The site on this enterobacterial permease posed a problem of mixed chemistry. Its largely helical surface interleaved nonpolar side chains with lysines and carboxylates, so a binder had to cover greasy patches without stranding the charges beside them. Every effect described here came from computed structures and their computed assessment, and none was confirmed by experiment.

Target sequence: MKPLSESTLSQQQTEQQRIADEQARLDTCRKALESLKEVKPKQADKLGNEFTALLSAASQYNSVRSKVAEPTKQGIDSMYQFKSIKLCADIEKELIDSLVKRGENVQP

Starting minibinder: NEEEEKEEKKKFLIRMIKFLIRMIKFLKRKARRVSKNSKMNPKLSKLIIKRINDLIDFLFEQLEKVLAKLFAL

The predicted pose of the binder on its target:
């Protein structure tokens, strides 16, 4: 039989891990976005605005997440996870595309 | 209700899977195009391919997680 305090700690550890994973993903995206600013500043501005909006919305949600019903919480969590993954992939794709274009344009 | 929420979550996970598969296919094609471009600087080509493969690896990791969530429904 497990102590009642262990169940509470497990819930706190799960929430802390979720937030940490979210921050690690966002940090990776932020670094890629900074790199993109060097090669495609207009596209980086567009994706940067999306990144800022995602950070703001996620932060607001995280501050009230404990008050949200569990089924709704799972849906919103999944939505932010997907938006984060898609935004990161889009930023990286643009960076890759710019590197390819530069490689194709710098011919002997 | 629960059935509607479960169905909406399933639809959402399938949309994620479709996006991940399409992006992986696109990236694999781009890596093949780069590797076949003999006019590109070889060091630049290797760096681009490594960055593409790193992104593919990340997307596969996400695909595994999404599939696990879908099968748990």
């Amino acid at each position: 039989m497990k102590p009642l305090s262990e169940s509470t700690l497990s819930q706190q550890q799960t929430e802390q891990q979720r937030i940490a994973d979210e921050q690690a993903r966002l940090d990776t995206c932020r670094k890629a976005l900074e790199s993109l600013k060097e090669v495609k500043p207009k596209q980086a501005d567009k994706l940067g605005n999306e990144f800022t909006a995602l950070l703001s919305a996620a932060s607001q949600y995280n501050s009230v997440r404990s008050k949200v019903a569990e089924p709704t919480k799972q849906g919103i969590d999944s939505m932010y996870q997907f938006k984060s993954i898609k935004l990161c992939a889009d930023i990286e794709k643009e960076l890759i595309d710019s590197l390819v274009k530069r490689g194709e344009n710098v011919q002997p | 209700n629960e059935e509607e929420e479960k169905e909406e979550k399933k639809k959402f996970l399938i949309r994620m899977i479709k996006f991940l598969i399409r992006m992986i296919k696109f990236l694999k094609r781009k890596a093949r195009r780069v590797s076949k471009n003999s006019k590109m600087n070889p060091k630049l080509s290797k760096l681009i391919i490594k960055r593409i493969n790193d992104l593919i690896d990340f997307l596969f990791e996400q695909l595994e997680k999404v599939l696990a969530k879908l099968f748990a429904l």

The binder had two helices joined by a loop. Each candidate was built on the template, meaning the best design at that point, and compared with it. Below, residues numbered 71 or higher are the target's, and the rest are the binder's unless marked otherwise.

The first candidate changed I to W at position 48, L to V at 59 and K to Q at 69, and was a much poorer predicted binder. In the template's second helix, I48 lay against L99 and V100, L59 grazed A89, and K69 hydrogen-bonded to Q81. The candidate could not be placed reliably on the target. Tryptophan may have been too bulky for the isoleucine's place, though this was not tested alone.

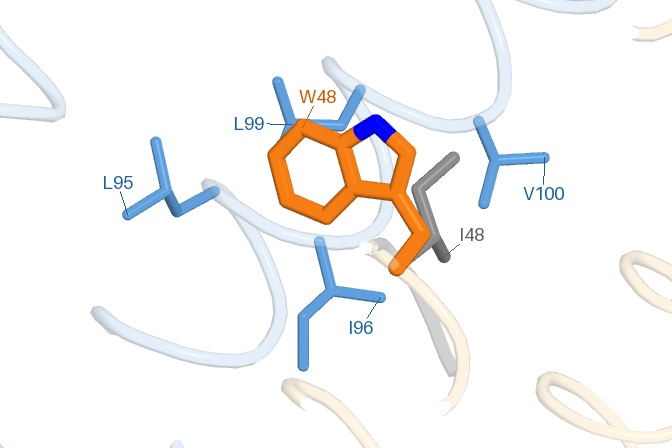
I to W at 48, overlaid on the earlier pose near target L95, I96, L99 and V100, with the old side chain gray, the new one orange and target residues blue. In every panel, a dashed line is a polar contact in that particular model; a bond that most other predictions lack is treated as absent in the text.

Changing N to V at position 37, L to H at 44 and Q to R at 62 was computed to be strongly unfavorable. Previously, loop residue N37 had brushed E104, L44 had brushed L99 and G103, and Q62 had rested on I85. Again no dependable binding geometry emerged, so the cause remained open.

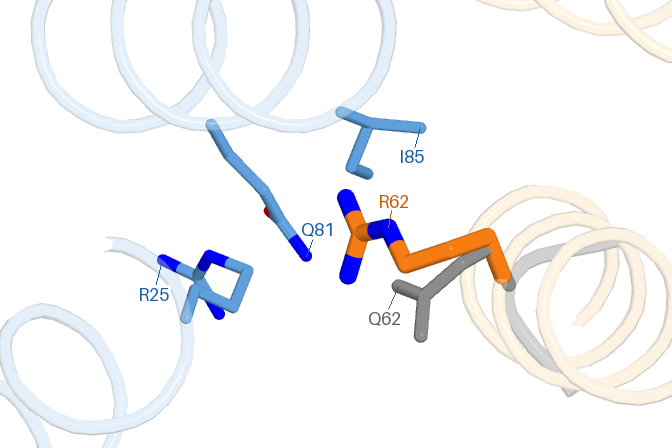
Q to R at 62, overlaid on the earlier pose near target R25, Q81 and I85.

With I to L at position 52 and Q to G at 62, predicted binding was essentially unchanged. Leucine covered I96 as its isomer had, while glycine only skimmed F82 and I85. New packing elsewhere on F82 and A89 may have offset losses that included the R33 salt bridge to E104. The starting design remained the template.

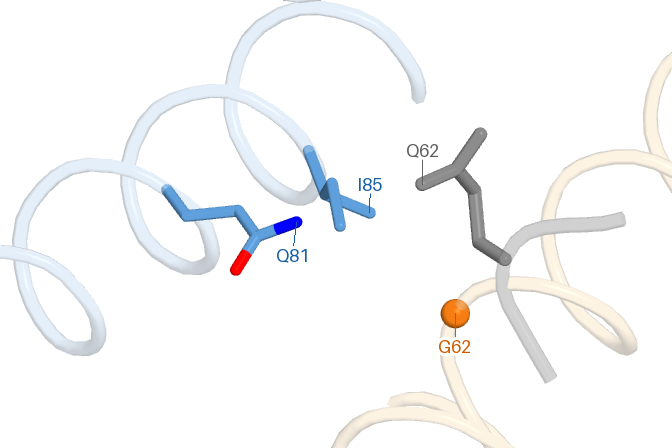
Q to G at 62, with target Q81 and I85.

The candidate with E to D at position 5 and K to Q at 9 was a better predicted binder. Near the start of the first helix, E5 had hardly reached P71, whereas the shorter D5 packed on P71 and T72 and hydrogen-bonded to T72, including its backbone. K9 had only grazed Q74 and S78, but Q9 lay against Q74 and G75 and hydrogen-bonded to S78. Compact polar groups apparently suited this uncharged patch, and both changes entered the template.

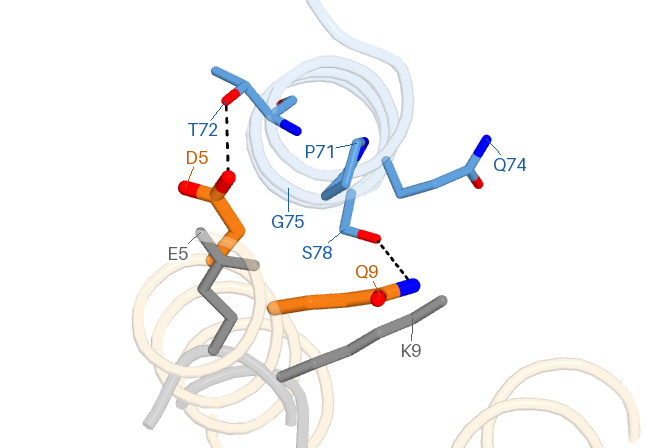
E to D at 5 and K to Q at 9, with target P71, T72, Q74, G75 and S78.

Changes of E to L at position 2, D to L at 5 and Q to I at 62 were computed to be roughly neutral. L2 drew back from P71, and L5 touched T72 without the aspartate's hydrogen bonds. I62 added F82 to the existing I85 contact, so nonpolar packing may have compensated. The template was retained.

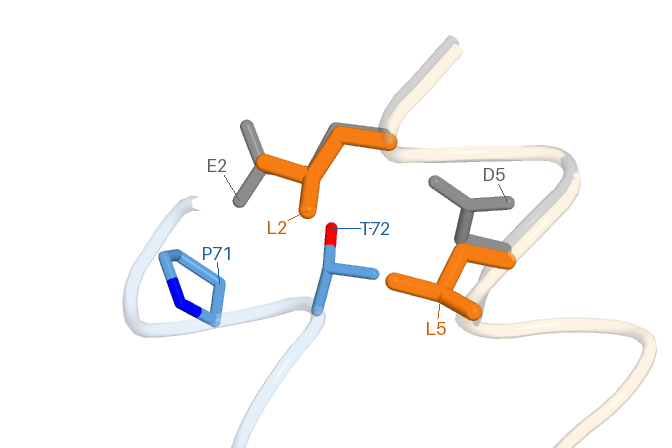
D to L at 5 and E to L at 2, with target P71 and T72 and the old binder overlaid on the new pose.

M to Q at position 16 together with M to H at 23 gave a far poorer predicted binder. In the first helix, M16 had spanned F82 and I85, but Q16 kept only F82. H23 made no stable contact where methionine had met K93, and the contacts of E2 and D5 weakened too. A polar amide plausibly made a poor cover for the hydrophobic F82 and I85.

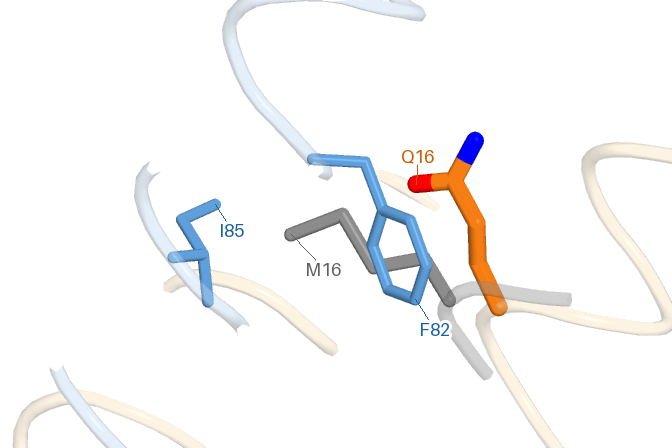
M to Q at 16, with target F82 and I85.

A candidate carrying M to V at position 16 and F to V at 19 was computed to be highly unfavorable. Both valines touched only F82, giving up the reach of M16 to I85 and of F19 to K86 and A89. M23 also left K93. Valine is nonpolar but short and a weak helix former, so hydrophobicity alone seemed insufficient here.

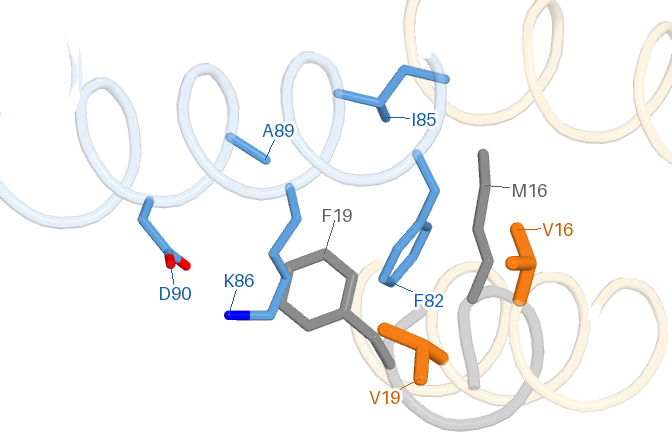
F to V at 19 and M to V at 16, with target F82, I85, K86, A89 and D90.

Predicted binding was much poorer after changing F to N at position 26, V to R at 34 and L to K at 44. N26 lost the phenyl ring's packing on K93, and K44 retained only a slight touch of G103, leaving L99. R34 stayed on V100 and added a salt bridge to E104, which evidently could not make up for the rest.

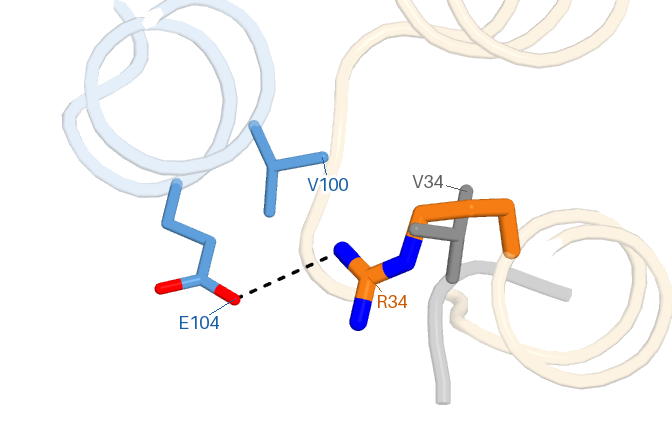
V to R at 34, with target V100 and E104.

D to E at position 5, L to F at 55 and L to V at 59 made little computed difference, and the template stood. E5 kept P71 but lost the T72 hydrogen bonds, and V59 fell away from A89. The larger F55 extended from E92 to C88 and A89, perhaps balancing those losses. Since V59 was tolerated here, it seemed a less likely cause of the first candidate's result.

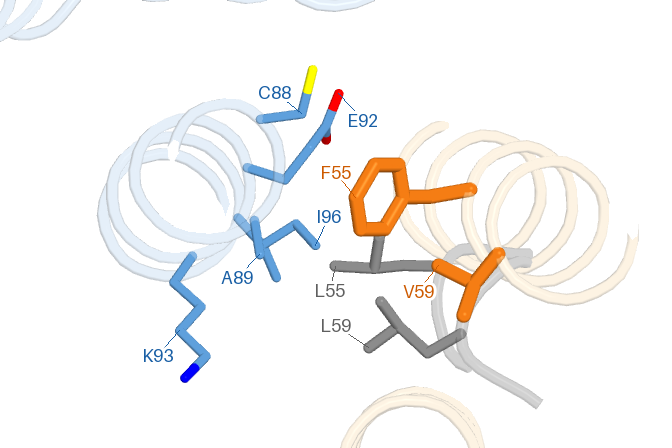
L to F at 55 and L to V at 59, with target C88, A89, E92, K93 and I96.

The candidate combining R to K at position 15, F to Y at 19 and M to F at 23 was a markedly poorer predicted binder. K15 loosened the arginine's contact with F82, and M16 lost I85. Yet Y19 still covered K86 and A89, and F23 added A89 to K93. These modest shifts did not explain so large a decline.

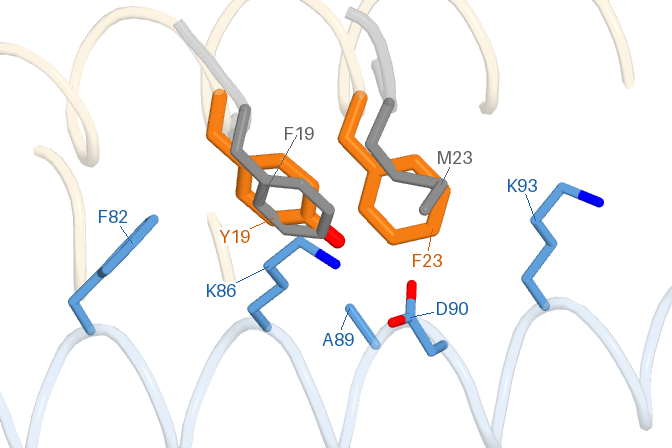
F to Y at 19 and M to F at 23, with target F82, K86, A89, D90 and K93.

R to E at position 15, F to Q at 19 and F to I at 26 were jointly computed to be unfavorable. E15 left F82, Q19 touched F82 instead of K86 and A89, and I26 failed to reach K93. Aromatic faces can pack against the methylene chain of lysine, and removing the rings that did so probably contributed.

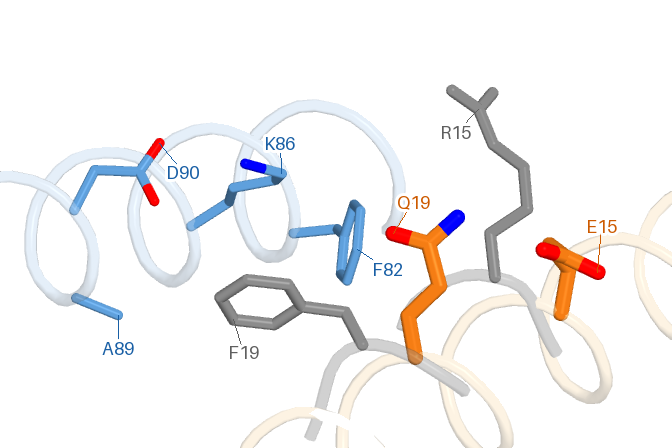
F to Q at 19 and R to E at 15, with target F82, K86, A89 and D90.

Changing M to H at position 23, L to I at 44 and R to Y at 51 produced a better predicted binder. H23 kept K93, added A89 and hydrogen-bonded to E92. I44 settled on G103 and V106, where leucine had made only glancing contacts. Y51 gave up the arginine's salt bridge to E92 and covered L95 as well as I96. Histidine had made no stable contact alongside Q16, so its fit appeared to depend on context, possibly on the arginine's release of E92. All three changes were carried into the template.

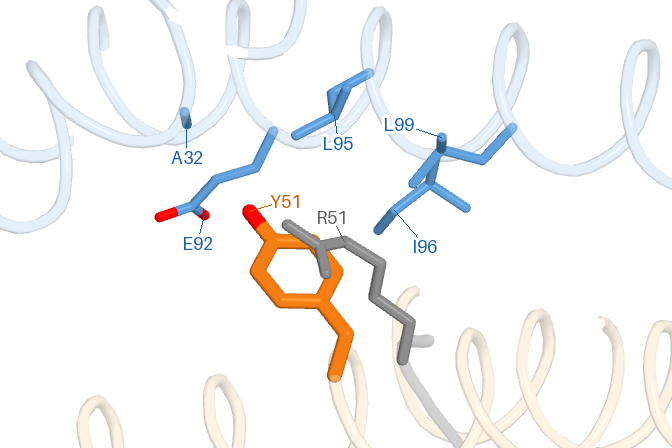
R to Y at 51, with target A32, E92, L95, I96 and L99.

D to F at position 5, F to M at 19 and F to N at 26 proved strongly unfavorable in the computation. F5 held P71 but lost T72. M19 kept F82, I85 and K86 but not A89, N26 again missed K93, and H23 lost its hydrogen bond to E92. Because other replacements of D5 had been tolerated, the missing rings at 19 and 26 were the likelier cause.

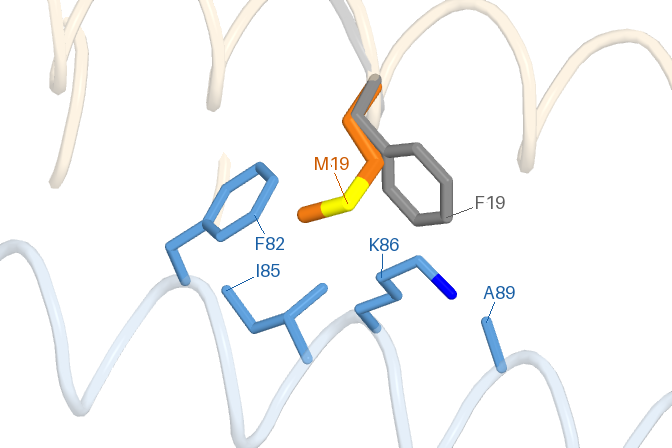
F to M at 19, with target F82, I85, K86 and A89.

A better predicted binder resulted from R to G at position 15, F to Y at 26 and F to S at 58. Y26 preserved the aromatic packing on K93. G15 hardly touched F82, S58 gave up the phenylalanine's contact with target R25, and K65 gained packing on target D21. The contacts offered no clear reason for the gain, and the three changes joined the template together.

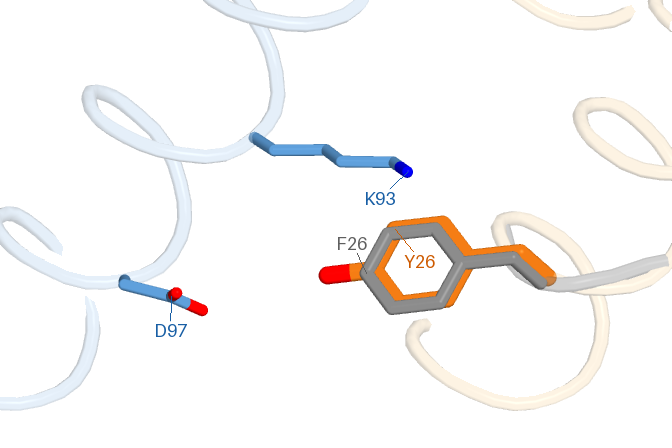
F to Y at 26, with target K93 and D97.

Predicted binding stayed about level with E to K at position 2, F to Y at 12 and N to H at 41, so none was adopted. K2 met P71 despite the reversed charge, and Y12 covered S78 and M79 as phenylalanine had. In the loop, H41 lost the V106 packing and the backbone hydrogen bond to G103, apparently at little cost.

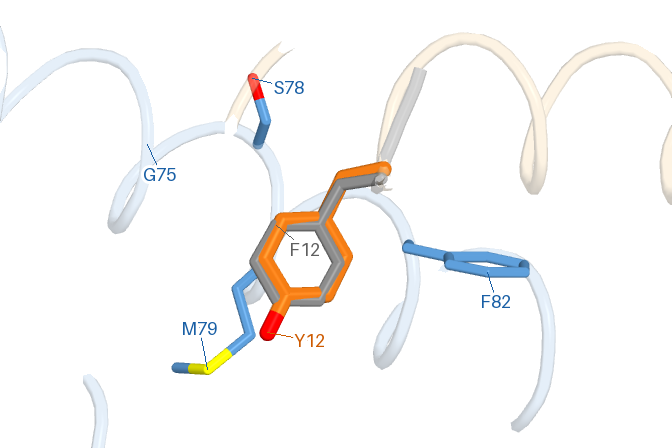
F to Y at 12, with target G75, S78, M79 and F82.

K to E at position 18, H to F at 23 and N to S at 41 were computed to be neither favorable nor unfavorable, leaving the template in place. Neither residue at 18 engaged the target, and S41 lost the asparagine's contacts. F23 kept A89 and K93 but could not hydrogen-bond to E92. Y51 took up that bond, which may explain the even result.

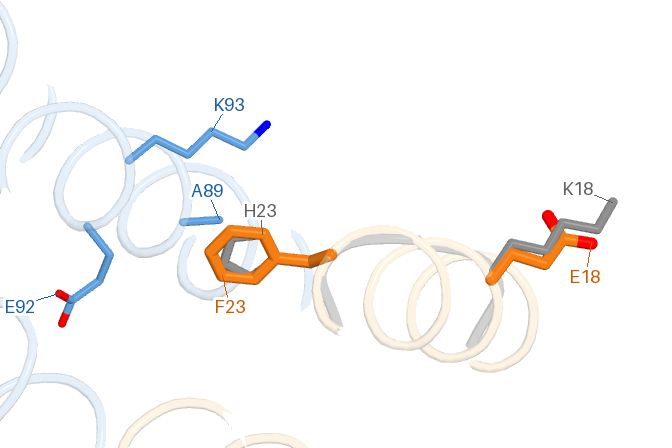
H to F at 23 and K to E at 18, with target A89, E92 and K93.

The best design overall carried D5, Q9, G15, H23, Y26, I44, Y51 and S58. It was a far better predicted binder than the start, with a confidently modelled interface.

Final sequence: NEEEDKEEQKKFLIGMIKFLIRHIKYLKRKARRVSKNSKMNPKISKLIIKYINDLIDSLFEQLEKVLAKLFAL

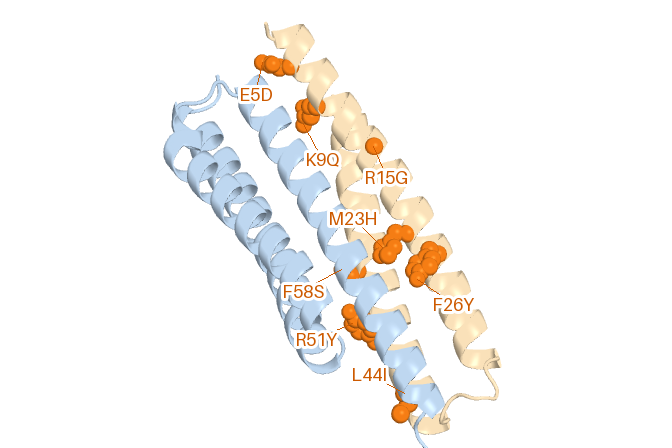
The whole final complex, with the target pale blue, the binder pale orange and side chains that differ from the start as orange spheres.

The predictions favored a long nonpolar face with polar partners at its edges. On the first helix, this meant an aromatic residue at 12 over S78 and M79, methionine at 16 over F82 and I85, phenylalanine at 19 across F82, I85, K86 and A89, and phenylalanine or tyrosine at 26 against K93. On the second, I44, I48, Y51 and isoleucine or leucine at 52 covered the stretch from L95 to V106. Among polar contacts, the best design placed D5 and Q9 along P71 to G75, paired K30 with D97, and offered E92 a hydrogen-bond donor, a role that either H23 or Y51 could fill. Positions 2, 18 and 41 appeared permissive.

The predictions disfavored candidates with glutamine or valine at 16, any tested replacement of F19, a nonaromatic residue at 26, histidine or lysine at 44, or tryptophan at 48. Since every change came with others, these were patterns across candidates and not isolated effects.